# Editing a minibinder against a DUF222 protein

The target was the DUF222 domain-containing protein from Actinopolymorpha pittospori.

Target sequence: MDIDTDRTATGSAHPLMRWLAGVDEQVDGAIECPTLSLPLDQYDAALRQLSECEARLASLRLRLTRQAELNEVKKLSGAANTAGWVRQLTRMGGRDASVSVRLAKALDLTIRPTGEALAEGRISLGQAQVIERAIRRLPKDVDPRYGPKRSWFCWTAPSTWTPTTWTRQASTSTR

Starting binder: MSEEADEAMDEMFEEWLEIFYEFMRRRLGDFRRALPDASSDERDRRRRAAEYLELREDFNALQEVFEDVQERRRERRRRR

Here is the predicted structure of the unmutated complex.
């Protein structure tokens, strides 16, 4: 009683934790909504908007995953690596957890425009994964022939990103 | 907050993706053209062929993403 009242009243929970509780409440309400009564001409918009929400939530999860890696959160749980930590908590398969960790890192570092598109719901999680896989699996022996052109997509500064800004820097991007 | 900022972010991603798509398309073509001149070593030829097939799969998947993004871009511009 006293613990719950004091901590809730003072907002001691991190804002993200309070937000997640609110999302649970909103989802409960939506699940109870009689979707079977949805007018036929609203199905397209509903599916589109729901899919966009899913992409934006995936972005949030990946950003949390990235921060957890940088803060070495796996050490607190005893997991061998961040993917193990993700697998334990999200119930995804081991391959899916590894893909998530790699994607989270890429969206933070090398494909930031893709990360912003995902956060806005303009692309799906699957589309972001396709883009990341294509970048990651570029052949090892391309560096000399793609030097200047590689700088166009490998340098990221979201607030100042432009093709011109990228071309002024030496590229090191095929790793 | 700002629709101008959202529109600018849309254009930035779409331009970046177009540049990356063109890079991948050219890279796939270059790799394909180099296959007949690969080493006489059979193991090396098999390895390069496998690399080509992997690159082609990734490009085909990327192409689908690019076409989807371009279609939605055209629809957005028509509706403004």
């Amino acid at each position: 009683m006293d613990i719950d009242t004091d901590r809730t009243a003072t907002g001691s929970a991190h804002p993200l934790m309070r937000w997640l509780a609110g999302v649970d409440e909103q989802v409960d309400g939506a699940i109870e909504c009689p979707t079977l009564s949805l007018p036929l001409d609203q199905y397209d918009a509903a599916l589109r908007q729901l899919s966009e929400c899913e992409a934006r939530l995936a972005s949030l999860r990946l950003r949390l995953t990235r921060q957890a890696e940088l803060n070495e959160v796996k050490k607190l749980s005893g997991a061998a690596n961040t993917a193990g930590w993700v697998r334990q908590l999200t119930r995804m398969g081991g391959r899916d957890a590894s893909v998530s960790v790699r994607l989270a890192k890429a969206l933070d570092l090398t494909i930031r425009p893709t990360g912003e598109a995902l956060a806005e719901g303009r692309i799906s999680l699957g589309q972001a994964q396709v883009i990341e896989r294509a970048i990651r699996r570029l052949p090892k022996d391309v560096d000399p022939r793609y030097g200047p052109k590689r700088s166009w997509f490998c340098w990221t500064a979201p607030s100042t990103w432009t093709p011109t800004t990228w071309t002024r820097q030496a590229s090191t991007s095929t790793r | 907050m700002s629709e101008e900022a959202d529109e600018a972010m849309d254009e930035m991603f779409e331009e970046w993706l177009e540049i990356f798509y063109e890079f991948m398309r050219r890279r796939l073509g270059d790799f394909r053209r180099a296959l007949p001149d690969a080493s006489s070593d059979e193991r090396d030829r098999r390895r390069r062929a496998a690399e080509y097939l992997e690159l082609r799969e990734d490009f085909n998947a990327l192409q689908e993403v690019f076409e989807d993004v371009q279609e939605r871009r055209r629809e957005r511009r028509r509706r403004r």

Binding was never measured; every structure and outcome here is a computed prediction.

## Tyrosine in place of Phe13, leucine in place of Asp58

Phe13, on the binder's first helix, nestled among target Pro113, Thr114, Ala117, Ile123 and Ile131. Asp58, on its second helix, formed salt bridges with target Arg133 and Arg137 and touched Ala134. The variant ranked lower, so the starting design remained the template for further edits.

In a shifted pose, the tyrosine hydrogen-bonded to target Thr114 but left both isoleucines, while the leucine touched the arginines without pairing with their charges. Either loss could have been responsible.

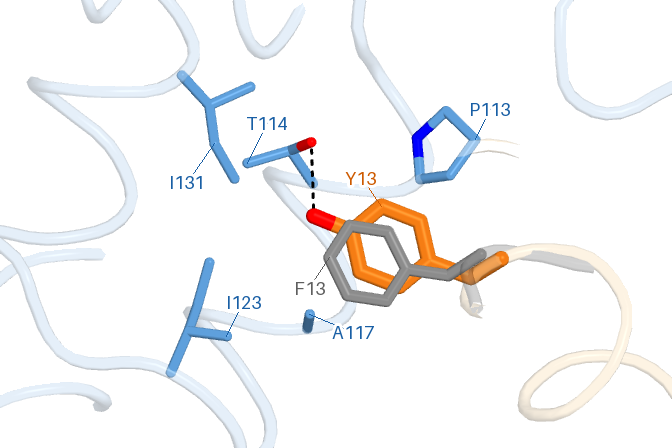
Tyrosine (orange, new) in place of binder Phe13 (gray, old), with target Pro113, Thr114 and Ile131 in blue. Here and below, any dashes link polar atoms that lie close in one sampled model; only those that persist from model to model count as bonds in the text.

## Tryptophan in place of Phe20, serine in place of Phe23

On the binder's first helix, Phe20 met target Ala134 and Ile135, and Phe23 met target Leu138. The ranking hardly moved, and the template stayed.

The tryptophan kept target Ile135, while the serine found no steady partner. As the pose shifted, binder Met24 reached target Ala134 and Ile135, perhaps compensating.

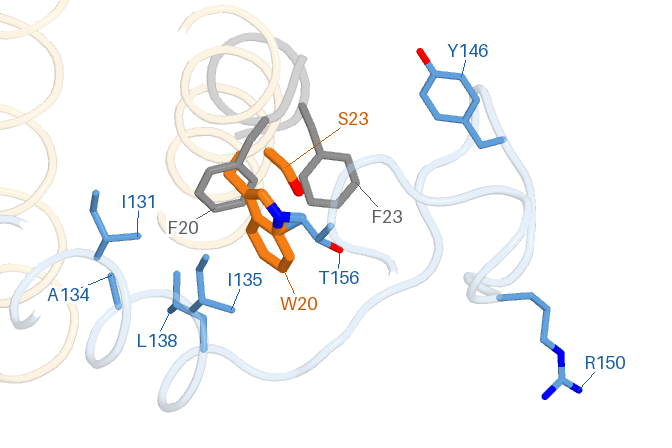
Tryptophan and serine in place of binder Phe20 and Phe23, with target Ala134, Ile135 and Leu138.

## Leucine in place of Phe13, threonine in place of Val65

Binder Phe13 occupied the patch around target Ala117, and Val65, on the binder's second helix, rested against target Gln127 and Val130. The modelled interface deteriorated sharply, and both edits were dropped.

The binder shifted, and the leucine made no lasting contact, suggesting it was too small to replace the ring. The threonine touched target Gln127 and Ile131, though its hydroxyl may have suited this largely nonpolar surface poorly.

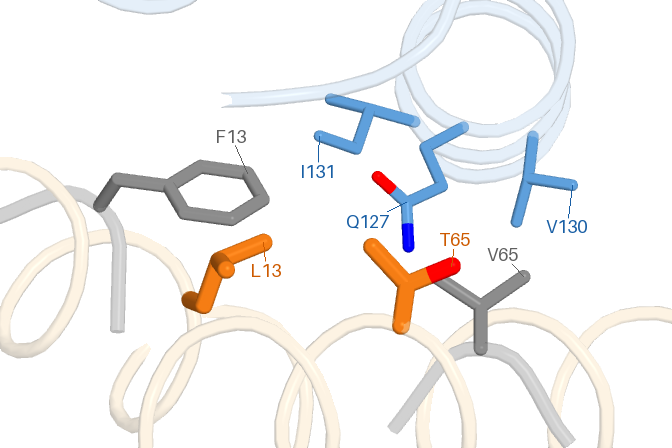
Leucine and threonine in place of binder Phe13 and Val65, with target Gln127, Val130 and Ile131.

## Phenylalanine in place of Ile19, aspartate in place of Phe23, glutamine in place of Arg27

Along the binder's first helix, Ile19 had no steady partner, while Phe23 and Arg27 touched target Leu138 and Tyr146, respectively. This variant ranked about level with the template, which was retained.

The new phenylalanine grazed target Trp155 and Trp166, the aspartate met Trp155, and the glutamine hydrogen-bonded to target Ser151. These contacts apparently balanced those lost.

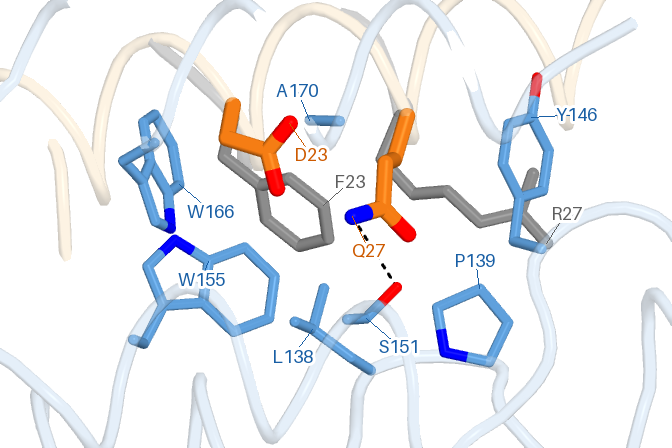
Aspartate and glutamine in place of binder Phe23 and Arg27, with target Leu138, Tyr146, Ser151 and Trp155.

## Tyrosine in place of Trp16, tryptophan in place of Asp58

Trp16, on the binder's first helix, spanned target Ile111, Pro113, Ile131, Trp161 and Trp166; binder Asp58 paired with target Arg133 and Arg137. The variant ranked far lower and was discarded.

In the altered pose, the tyrosine held only target Ile111, and the new tryptophan lay against the arginines without salt bridges. Lost packing and lost charge pairing were both plausible causes.

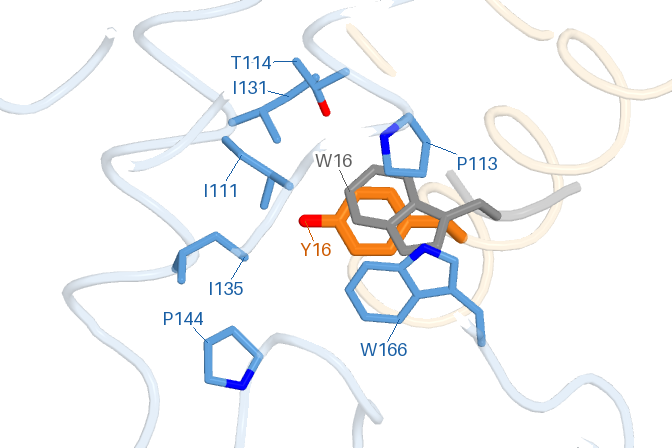
Tyrosine in place of binder Trp16, with target Ile111, Pro113, Ile131 and Trp166.

## Valine in place of Met12, asparagine in place of Phe31

Binder Met12 and Phe31, far apart on the first helix, touched target Trp161 and Pro139, respectively. Little changed in the ranking, so neither edit was kept.

The pose moved, bringing the valine to target Pro113 and leaving the asparagine unengaged. Neither original contact seemed essential.

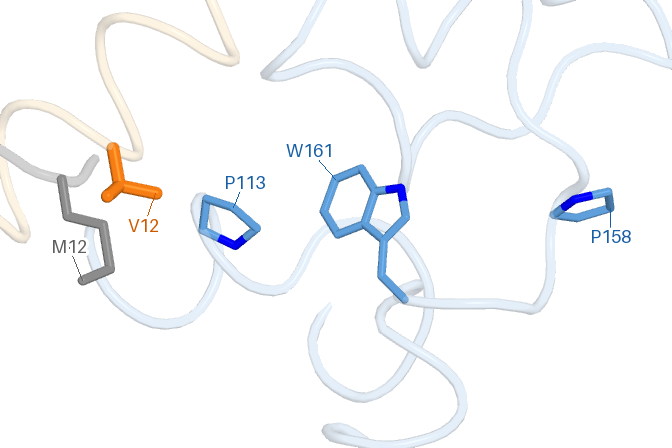
Valine in place of binder Met12, with target Pro113 and Trp161.

## Tyrosine in place of Trp16, arginine in place of Phe23, tyrosine in place of Arg27

Binder Trp16 covered the nonpolar surface around target Pro113, while binder Phe23 and Arg27 met target Leu138 and Tyr146. The modelled interface improved, and this variant became the template.

With the binder repositioned, its Tyr16 hydrogen-bonded to target Thr114, and its Arg23 to the backbone of target Val142. Binder Tyr27 lay across target Leu138, Pro139 and Val142, a nonpolar stretch suited to a ring. Tyr16 had also appeared in a much poorer variant, so any benefit from it probably depended on the accompanying edits.

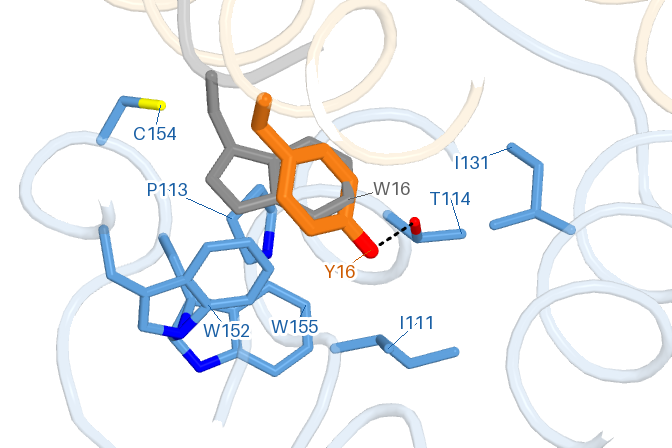
Tyrosine in place of binder Trp16, with target Ile111, Pro113 and Thr114.

## Arginine in place of Asp30, phenylalanine in place of Leu62

Asp30, on the binder's first helix, lacked a steady contact; Leu62, on its second, touched target Ile131 and Ala134. The variant ranked higher, and both edits entered the template.

The arginine formed a salt bridge with target Asp141. The phenylalanine kept the leucine's partners, while binder Met24 gained target Ile135 and binder Phe59 gained target Ala134. Complementary charge, fuller hydrophobic packing or both may have helped.

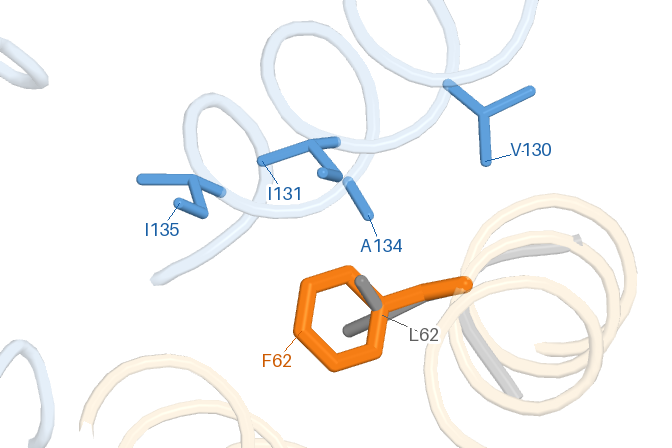
Phenylalanine in place of binder Leu62, with target Ile131 and Ala134.

## Serine in place of Asp10, leucine in place of Arg30

Binder Asp10 and Arg30 formed salt bridges from the first helix to target Arg122 and Asp141, respectively. The ranking was essentially unchanged, and the template stood.

The serine only brushed target Arg122, and the leucine had no stable partner. Both bridges thus seemed dispensable, pointing to binder Phe62 as the likelier source of the preceding gain.

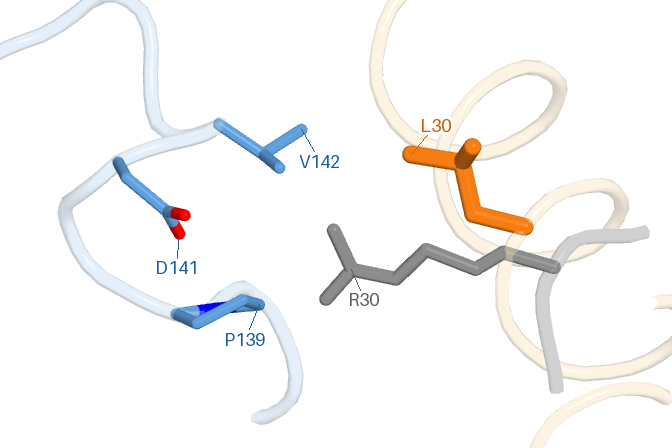
Leucine in place of binder Arg30, with target Pro139, Asp141 and Val142.

## Proline in place of Ala5, arginine in place of Tyr16, phenylalanine in place of Ile19

Binder Ala5 made no steady contact. Binder Tyr16 engaged target Pro113, Thr114 and Phe153, and binder Ile19 fitted against target Pro144, Trp152 and Phe153. The modelled interface deteriorated, and the edits were set aside.

In a shifted pose, the arginine reached target Pro113 and Arg145 without the hydrogen bond to Thr114, and the phenylalanine disengaged. Those losses may have mattered, as may proline's tendency to disrupt helices.

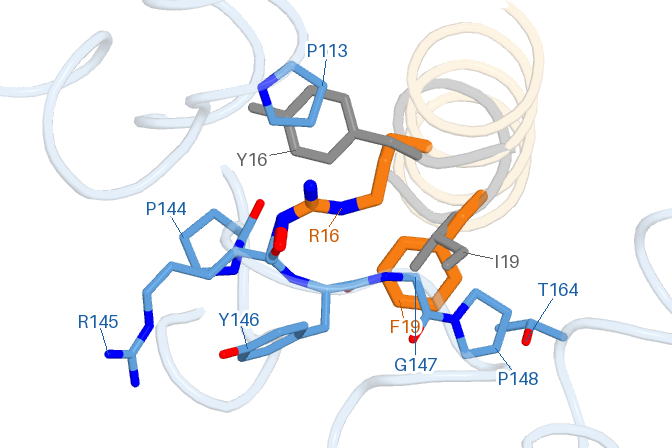
Arginine and phenylalanine in place of binder Tyr16 and Ile19, with target Pro113, Pro144 and Arg145.

## Phenylalanine in place of Leu55, tryptophan in place of Phe62, threonine in place of Val65

Along the binder's second helix, Leu55 touched target Arg137, Phe62 target Ile131 and Ala134, and Val65 target Gln127, Val130 and Ile131. This combination ranked much lower and was not kept.

The larger rings additionally reached target Leu138 and Ile135, but binder Met24 and Phe59 lost contacts, suggesting crowding. Threonine again gave up target Val130, as in the earlier steep decline involving this edit.

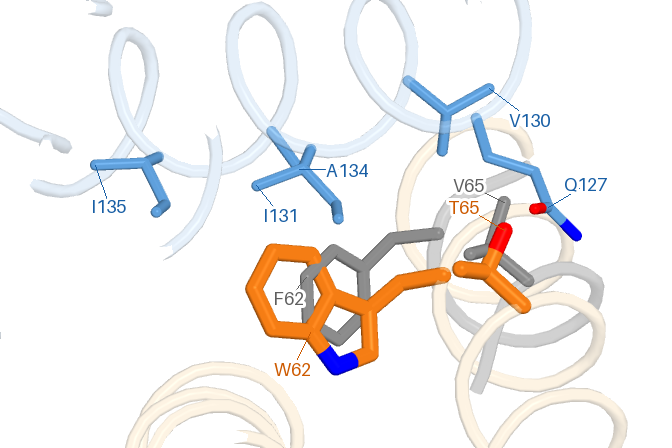
Tryptophan and threonine in place of binder Phe62 and Val65, with target Val130, Ile131 and Ile135.

## Tryptophan in place of Asp10, glutamine in place of Phe59

Binder Asp10 paired with target Arg122, and binder Phe59 leaned on target Ala134 and Arg137. The result was a near tie, leaving the template in place.

The tryptophan lay against target Arg122, while the glutamine lost touch. The ring at binder position 59 appeared optional, unless the new packing offset its removal.

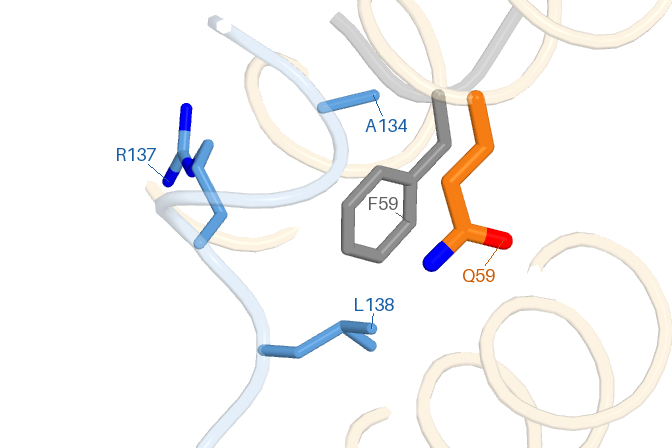
Glutamine in place of binder Phe59, with target Ala134 and Arg137.

## Alanine in place of Arg23, leucine in place of Arg26, arginine in place of Asp68

Binder Arg23 hydrogen-bonded to the backbone of target Val142, a residue binder Arg26 only skimmed. Binder Asp68 hydrogen-bonded to target Gln127. The modelled interface held roughly steady, and no edit was adopted.

The alanine touched target Leu138 and Pro144; the leucine and new arginine made only glancing contacts. Neither hydrogen bond seemed necessary.

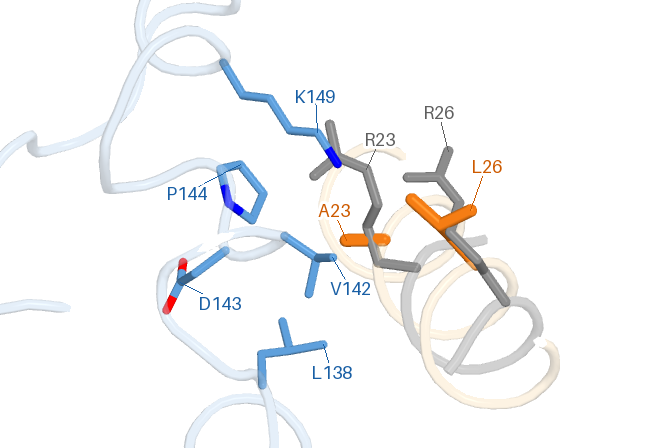
Alanine and leucine in place of binder Arg23 and Arg26, with target Leu138, Val142 and Pro144.

## Histidine in place of Met9, glutamine in place of Asp58

Binder Met9 lightly touched target Glu120 and Arg122, while binder Asp58 bridged to target Arg133 and Arg137. The variant ranked about the same, so the template remained.

The histidine hydrogen-bonded to target Glu120. The glutamine stayed against both arginines and hydrogen-bonded to Arg137. A neutral polar group may therefore suffice here, although the histidine could have masked a cost.

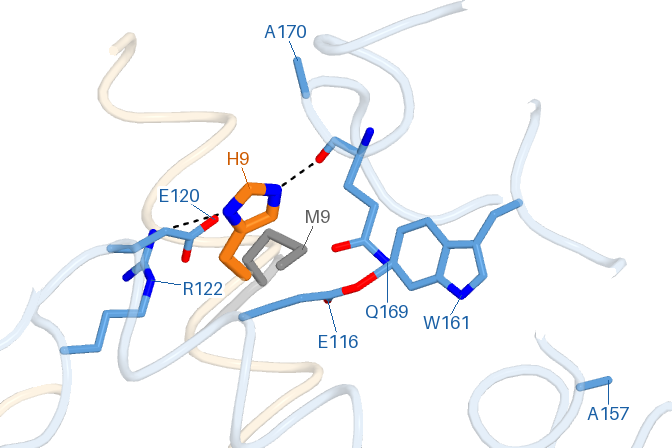
Histidine in place of binder Met9, with target Glu120, Arg122 and Gln169.

## Phenylalanine in place of Tyr27, leucine in place of Phe62

Binder Tyr27 covered target Leu138, Pro139 and Val142, and binder Phe62 sat on target Ile131 and Ala134. The variant ranked lower and was dropped.

Both replacements kept those partners, so their own contacts did not explain the decline. However, binder Met24 and Phe59 lost packing that had arrived with Phe62, suggesting that its ring supported its neighbours. A role for the tyrosine hydroxyl could not be excluded.

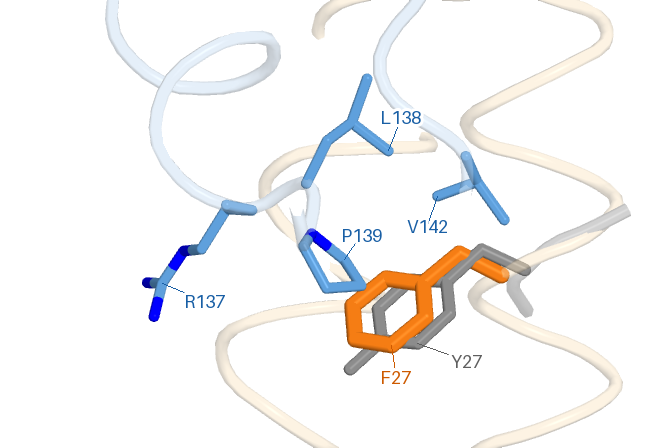
Phenylalanine in place of binder Tyr27, with target Leu138, Pro139 and Val142.

## What this target wants from a binder

The best design carried Tyr16, Arg23, Tyr27, Arg30 and Phe62. It ranked higher than the start, with a confidently predicted interface.

Final binder: MSEEADEAMDEMFEEYLEIFYERMRRYLGRFRRALPDASSDERDRRRRAAEYLELREDFNAFQEVFEDVQERRRERRRRR

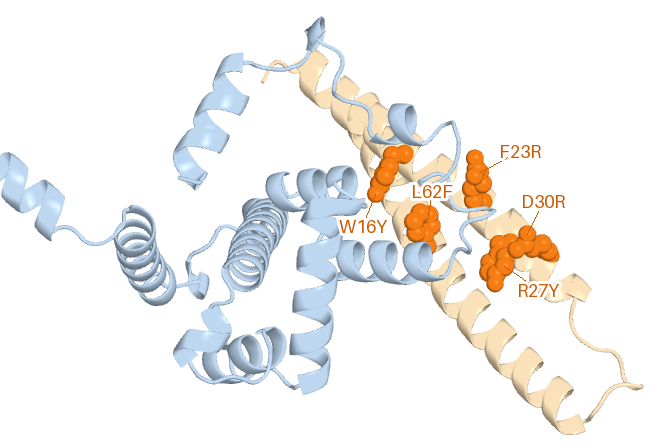
The final complex, with the target pale blue, the binder pale orange and changed side chains as orange spheres.

The predictions favored a broad hydrophobic face across both binder helices, though no edit was tested alone. On the first helix, that meant Phe13 against target Pro113, Ala117 and Ile123, Tyr16 bonded to target Thr114, Ile19 beside target Trp152 and Phe153, and Tyr27 over target Leu138, Pro139 and Val142. On the second, it meant Phe62 on target Ile131 and Ala134, Val65 on target Val130, and an acidic or polar residue at position 58 facing target Arg133 and Arg137.

Polar contacts from binder positions 10, 23, 30 and 68 appeared replaceable. The predictions argued against leucine or tyrosine at binder position 13, hydrophobic residues at 58, leucine or tryptophan at 62, and threonine at 65.